A nanobody against a DinB superfamily protein from Bacteroidota

The starting design is a 119-residue nanobody that sits against a mostly helical face of its target, a DinB superfamily protein from Bacteroidota. All structures and changes in binding described here come from computation, and none has been observed in an experiment.

Target sequence: MLGTEFKEQAIYRMEESRKRVLACLDLVPEERIWEQPNPALNSIGNLVLHLCGNITQYILTTLGGAADHRNRDAEFSTRGGKNRAELKTVFDSVLQQSINRIASATDQELALVKSVQVYELTGIGIILHVTEHLSYHTGQIALLTKLITAEDLGFYKGLDLNKKHQ

Starting nanobody: QVQLVESGGGLVQAGGSLRLSCAASGYIDGIYTMGWYRQAPGKERELVAGIFTDNGFTYYADSVKGRFTISRDNAKNTVYLQMNSLKPEDTAVYYCAARSPGGGGLKYWGQGTQVTVSS

The predicted pose of the binder on its target:
């Protein structure tokens, strides 16, 4: 049951980030999606492609056994080509496939060490990395979205986050 | 407290279909996810499918993807599992489960419904 709990928690957090990225993409003007705010920053489009590449490589390739076709450099050098709808479709598809693959992971797979990039990670390590990395870049996308739009994103609207428990 | 009641299990020939239902009652306002699990004899309980109550996002174990569909009737607080192209390997007790806020909070279980797929 511990492995099942771990997978369900990871799925919950990945779905939380999925909703947030899609909401940001809905708010950002089309013409600003590929904009680099300055030369040291990646665009929202870059960050979405990067998330897709990372999640695909870690979950679908390394955990799931699919062929590795990632071109990481292209995620950061791309300056256009996909519009809002196309980015949402690719991102949603990657998240859906990856959440399904996490749901299928066995206890043996969670414990098994595999190589990805320069790292050696268990299935737990792979899933934890993806969950954390997705949240990290979701935060960057949300920050850029607020800089561009000046909108409150409302991620916690209606929740009493001051509630305490004994 | 949340109470979950499954129904719709039974005996079916391989290649056939069944639809499971899970009705939730009690303090249900806090439920964020509902899902189906199964336990075959001598095996651990495994996730089959899940659904998020706020936006209807679904996910499936690979072993059932394309054959099973999870859905929810929000008005009735009922979750369904449509099981098509059933295989003997799908034979198990099927359990409904629900989670409270935060995705990792309280987890409630039904009593289970038997599904038997004969070859």
């Amino acid at each position: 049951m511990l492995g099942t709990e771990f997978k369900e928690q990871a799925i919950y957090r990945m779905e939380e980030s999925r909703k947030r990225v899609l909401a940001c993409l809905d708010l950002v003007p089309e013409e600003r999606i590929w904009e680099q705010p300055n030369p040291a920053l990646n665009s929202i489009g870059n960050l979405v492609l990067h998330l897709c590449g990372n999640i695909t490589q870690y979950i679908l390739t390394t955990l799931g056994g699919a062929a590795d076709h990632r071109n990481r450099d292209a995620e950061f050098s791309t300056r256009g080509g996909k519009n809002r709808a196309e980015l949402k479709t690719v991102f949603d598809s990657v998240l859906q496939q990856s959440i399904n693959r996490i749901a299928s992971a066995t206890d043996q797979e969670l414990a098994l060490v595999k190589s990805v990039q320069v790292y050696e990670l268990t299935g737990i390590g792979i899933i934890l990395h993806v969950t954390e990395h997705l949240s990290y870049h979701t935060g960057q996308i949300a920050l850029l979205t607020k800089l561009i739009t000046a909108e409150d994103l409302g991620f916690y609207k209606g929740l009493d986050l001051n509630k305490k428990h004994q | 407290q949340v109470q979950l009641v499954e129904s719709g299990g039974g005996l079916v020939q391989a290649g056939g279909s069944l639809r499971l239902s899970c009705a939730a009652s009690g303090y249900i306002d806090g439920i964020y996810t509902m899902g189906w699990y199964r336990q075959a004899p001598g095996k651990e309980r495994e996730l089959v499918a899940g659904i998020f109550t706020d936006n209807g996002f679904t996910y499936y174990a690979d072993s059932v993807k394309g054959r099973f569909t999870i859905s929810r009737d929000n008005a009735k607080n009922t979750v369904y599992l449509q099981m098509n192209s059933l295989k003997p390997e799908d034979t198990a007790v099927y359990y409904c489960a629900a989670r409270s806020p935060g995705g990792g909070g309280l987890k409630y279980w039904g009593q289970g419904t038997q599904v038997t797929v004969s070859s």

Residues are numbered sequentially along each chain, without an antibody numbering scheme. In CDR2, the nanobody's F52 rests on the target's I11, Y12 and E15, and F57 lies against E15, R18, Q96 and I99. Beside them, the binder's D54 forms a salt bridge with target K19, and N55 hydrogen bonds to E15. From CDR3, R99 pairs with the target's E5 and E8, K107 also pairs with E8, and the backbone of G103 bonds to Q9. In CDR1, Y32 leans on target Y12. The framework takes part too, with Y37 bonding to target E8 and W109 covering M1.

Each variant is built on and compared with the reference, the best design up to that point, which at first is the starting design. All replacements are in the nanobody.

The first variant, F57M in CDR2, is a poorer predicted binder. Methionine still lies against the target's E15, R18 and I99 but gives up the ring's contact with Q96, while binder G104 gains a backbone hydrogen bond to Q9. The slimmer chain may cover this patch less fully in these surroundings, and the replacement is set aside.

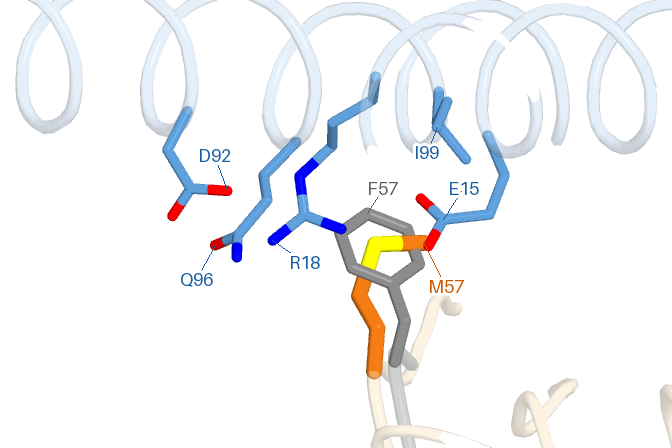
F57M near the target's E15, R18, Q96 and I99, with the old side chain in gray, the new one in orange and target residues in blue. Dashes in these pictures mark polar contacts in a single prediction; the text follows the consensus of the predictions, so the two can differ.

Combining F52V, N55D and F57L in CDR2 gives a far poorer predicted binder. No reliable docked structure emerges, so there are no new contacts to inspect. The variant removes the rings that cover the target's I11 and I99 and puts an acid where N55 bonded to the acidic E15. Lost packing and charge repulsion are both plausible causes, but they cannot be separated.

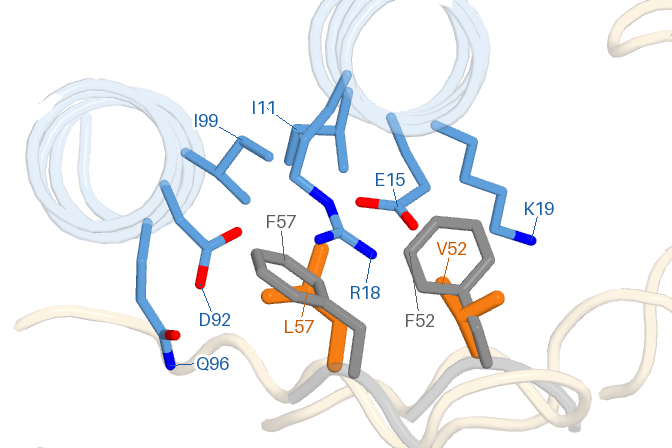
F57L and F52V, shown with target residues including I11, E15, R18 and I99.

With N55G in CDR2 and G102I and G103L in CDR3, the nanobody is a poorer predicted binder. The hydrogen bonds from position 55 to target E15 and from the backbone at 103 to Q9 disappear, and none of the new residues settles against the target, although binder P101 now meets Y12. Glycine has no side chain to offer E15, and bulky residues may deny CDR3 the shape it needs. The starting design remains the reference.

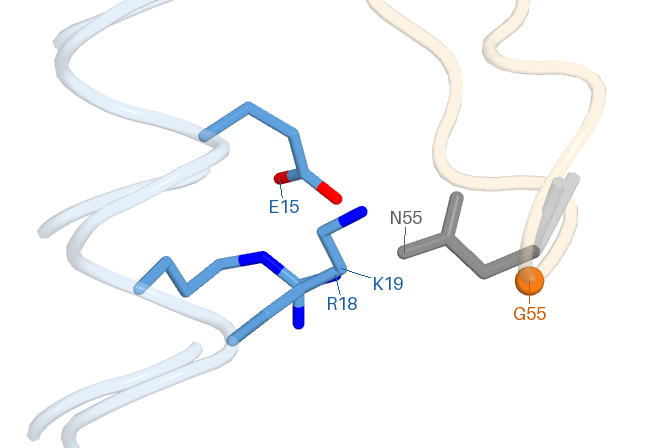
N55G beside the target's E15, R18 and K19.

F57Y alone makes a far poorer predicted binder, with no dependable placement on the target. The only addition is a hydroxyl on the ring that lay among the target's E15, R18, Q96 and I99. Perhaps the site has no room for a longer rigid side chain, or no partner for a buried polar tip.

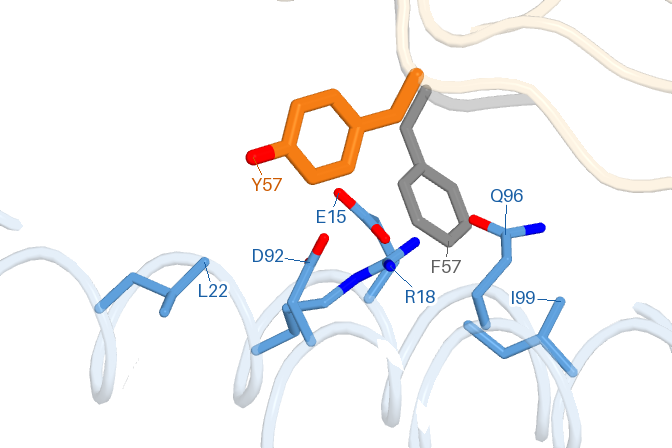
F57Y among target residues including E15, R18, L22, Q96 and I99.

K107Q, in CDR3, is about as good a predicted binder as the reference. The lysine's salt bridge to target E8 gives way to a glancing contact with E5. Binder R99 also loses its bridge to E8, while Y59 gains a hydrogen bond to it. That exchange may offset the losses, and it suggests the charge at 107 is dispensable. Without a gain, the lysine stays.

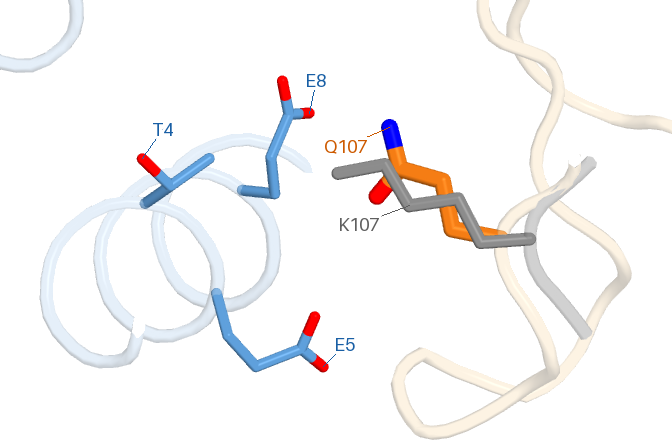
K107Q next to the target's T4, E5 and E8.

The variant carrying I28T and Y32S in CDR1 and P101R in CDR3 is a better predicted binder. Positions 28 and 101 have no stable contact with the target before or after, and S32 only grazes the target Y12 on which the tyrosine rested. Elsewhere, the backbone of binder G102 gains a hydrogen bond to R13, and K107 loses its bridge to E8. Removing a large ring and a rigid proline may let CDR3 settle differently, but no single replacement can be credited. All three enter the reference.

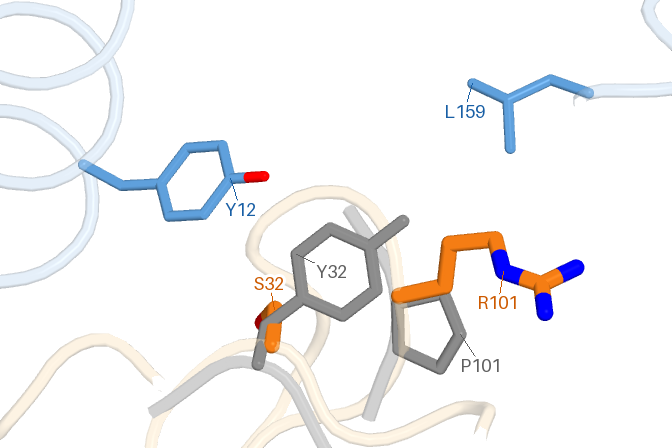
Y32S and P101R, shown with the target's Y12 and L159.

N55T in CDR2 leaves predicted binding about where it was. Threonine keeps the hydrogen bond to target E15 and adds contact with K19. Its hydroxyl can evidently stand in for the asparagine amide, but the extra contact brings no clear benefit here, and the reference keeps N55.

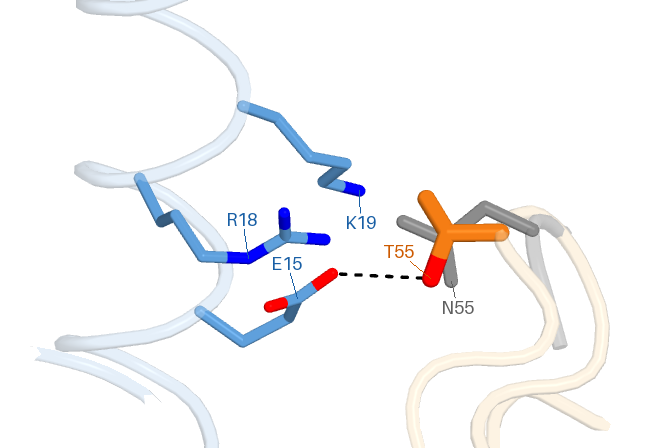
N55T with the target's E15, R18 and K19.

T53I, also in CDR2, is neither a better nor a poorer predicted binder to any clear degree. Neither side chain makes a lasting contact with the target, so the added hydrophobic bulk presumably has nothing to work on. It is not carried forward.

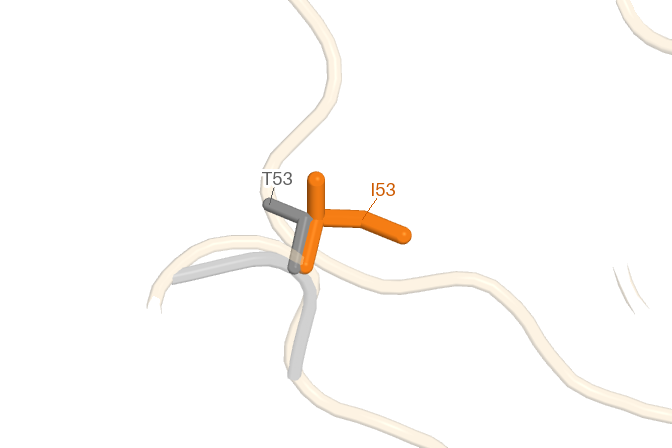
T53I, with no target residue close enough to be drawn.

A far poorer predicted binder results from F52Y in CDR2. The phenylalanine rested on the target's I11, Y12 and E15, whereas the tyrosine variant yields no trustworthy complex. A likely reading is that the ring fits closely in a largely nonpolar space, where a hydroxyl would clash or lose its water without compensation. F52 stays.

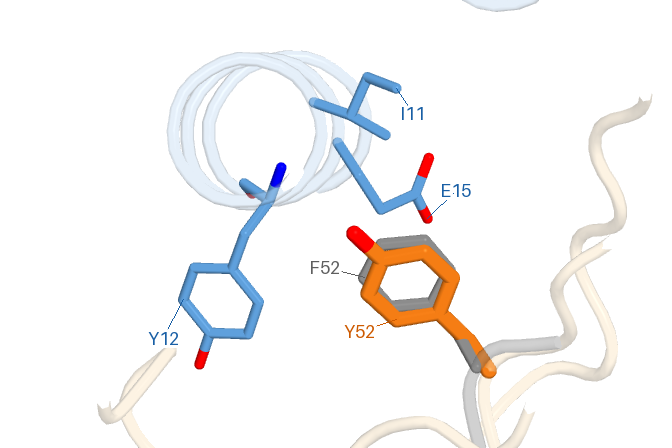
F52Y against the target's I11, Y12 and E15.

G104A, in CDR3, is a poorer predicted binder. In the current reference the backbone of G104 hydrogen bonds to target Q9, but alanine only brushes E5 and Q9. New backbone bonds from binder G102 to Y12 and from G105 to E5 do not make up the difference. Even a methyl group seems to shift this loop, so the glycine is retained.

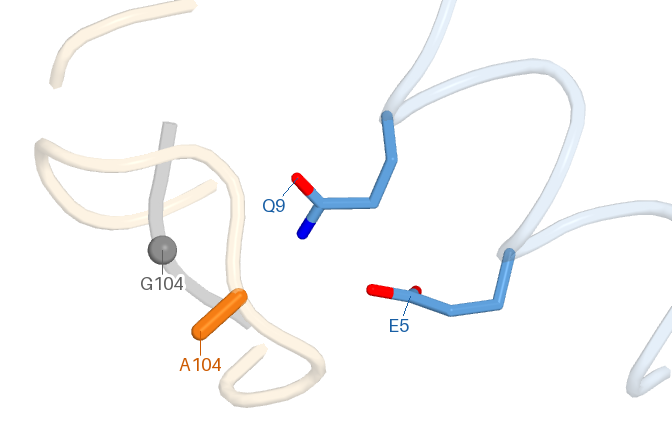
G104A near the target's E5 and Q9.

F57M, now made on the reference containing T28, S32 and R101, is a better predicted binder. Methionine lies against the target's E15, R18 and Q96, this time giving up I99, as does binder Y59. The backbone bond of binder T58 moves from Q96 to N100. In the framework, Y37 gains contact with target M1, and E44 trades an unfavorable approach to the acidic D107 for a hydrogen bond to the M1 backbone. These distant changes suggest that the flexible side chain allows the whole nanobody to sit a little differently. Since the same replacement hurt the starting design, its value appears to depend on the other loops. M57 joins the reference.

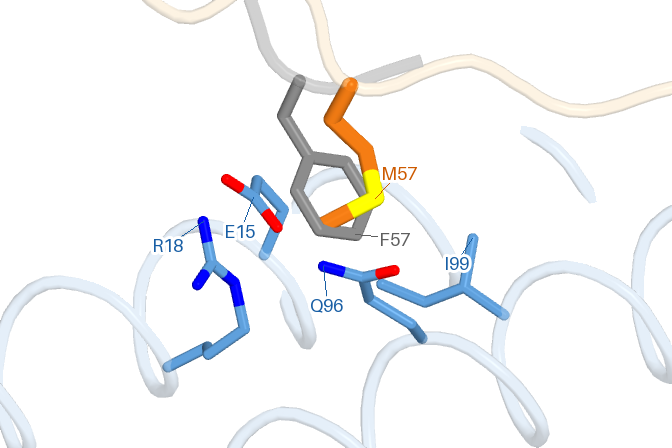
F57M with the target's E15, R18, Q96 and I99.

Making R99K, G105Y and L106I together in CDR3 produces a far poorer predicted binder, whose position on the target cannot be assigned with confidence. Binder R99 had bridged the target's E5 and E8, while G105 only skimmed E5 and L106 skimmed M1 and E8. Altered charge pairing or a tyrosine crowding the loop could be responsible, and this variant cannot distinguish them.

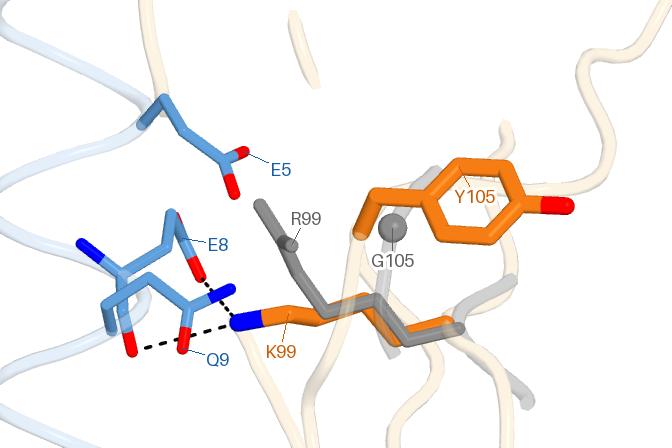
R99K and G105Y beside the target's E5, E8 and Q9.

S32R in CDR1, with R101H and L106F in CDR3, is a far poorer predicted binder. R32 brings a positive charge close to the target's K19. Binder R101, which in this reference lies against target L159, becomes a histidine that just grazes Y12, and F106 makes no consistent contact. The framework's Y37 and R45 also come away from target M1. Charge repulsion is a reasonable suspect, though it is not tested alone, and none of the replacements is kept.

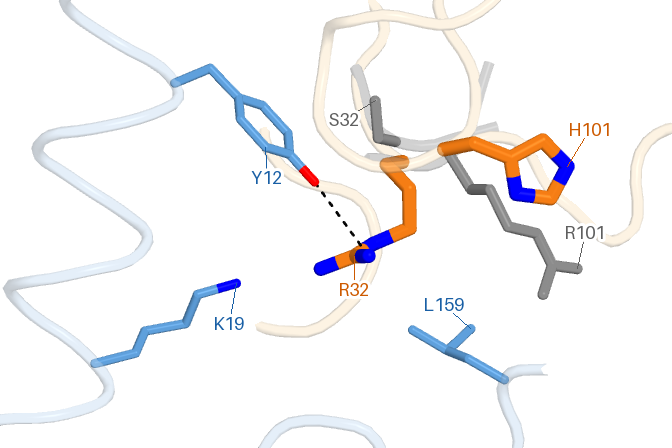
S32R and R101H, shown with the target's Y12, K19 and L159.

R99K by itself is a far poorer predicted binder. Arginine bridges the target's E5 and E8 and also lies along E8, whereas lysine keeps only the E8 bridge. Binder Y37 and E44 lose their contacts with target M1, and E44 again sits near D107. The broad guanidinium group can probably span neighboring glutamates in a way that lysine's compact amine cannot. This replacement could also account for much of the loss in the earlier variant that contained it. R99 stays.

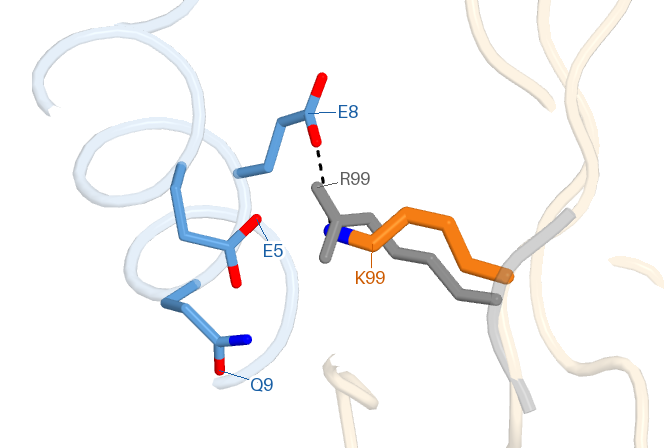
R99K facing the target's E5, E8 and Q9.

N55T, made on the reference that now has M57, is a better predicted binder and is adopted. Threonine preserves the hydrogen bond to target E15 and packs against both E15 and K19. Binder Y59 regains contact with I99, while L47 loses contact with E8. The threonine methyl may fit against the nonpolar stems of E15 and K19 more usefully beside methionine than beside phenylalanine, which would explain its earlier neutral result.

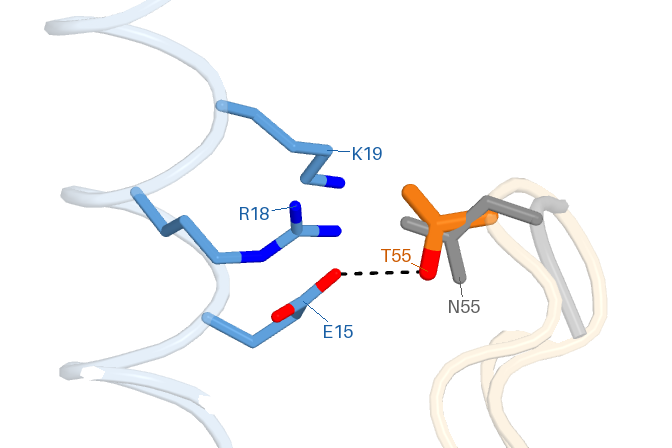
N55T alongside the target's E15, R18 and K19.

The best design overall carries I28T, Y32S, N55T, F57M and P101R. It is a far better predicted binder than the starting design, and its interface is modelled with confidence.

Final nanobody: QVQLVESGGGLVQAGGSLRLSCAASGYTDGISTMGWYRQAPGKERELVAGIFTDTGMTYYADSVKGRFTISRDNAKNTVYLQMNSLKPEDTAVYYCAARSRGGGGLKYWGQGTQVTVSS

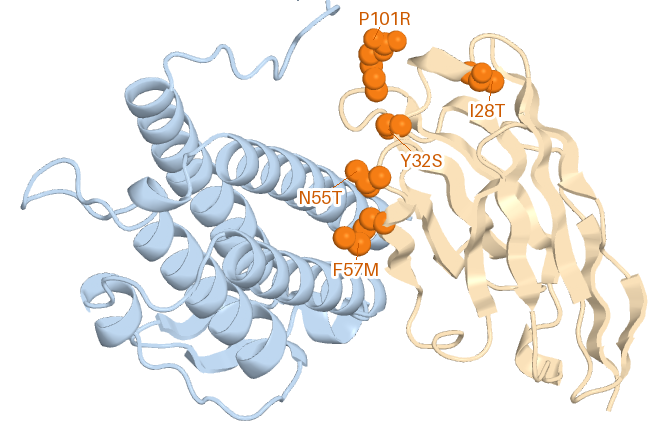
The whole final complex, with the target in pale blue, the nanobody in pale orange and side chains that differ from the start as orange spheres.

Against this target, the predictions favor arginine at binder position 99 to engage E5 and E8, with Y37 and Y59 also bonding to E8. They favor phenylalanine at 52 over the target's I11, Y12 and E15, and a nonpolar side chain at 57 against E15, R18, Q96 and I99. Position 55 suits a small, neutral hydrogen-bonding residue facing E15, beside the bridge from binder D54 to K19. Methionine at 57 comes out ahead only with T28, S32 and R101 present, and threonine at 55 only once M57 is added, so a replacement is worth retesting when the rest of the binder changes. Glycines are favored at 102 to 104, where the CDR3 backbone runs along the target's Q9, Y12 and R13.

The predictions argue against tyrosine at binder positions 52 or 57, lysine at 99 and alanine at 104. Less certainly, because they appear only in combinations, they also argue against an acid at 55, a positive charge at 32 and bulky residues in the glycine-rich stretch of CDR3.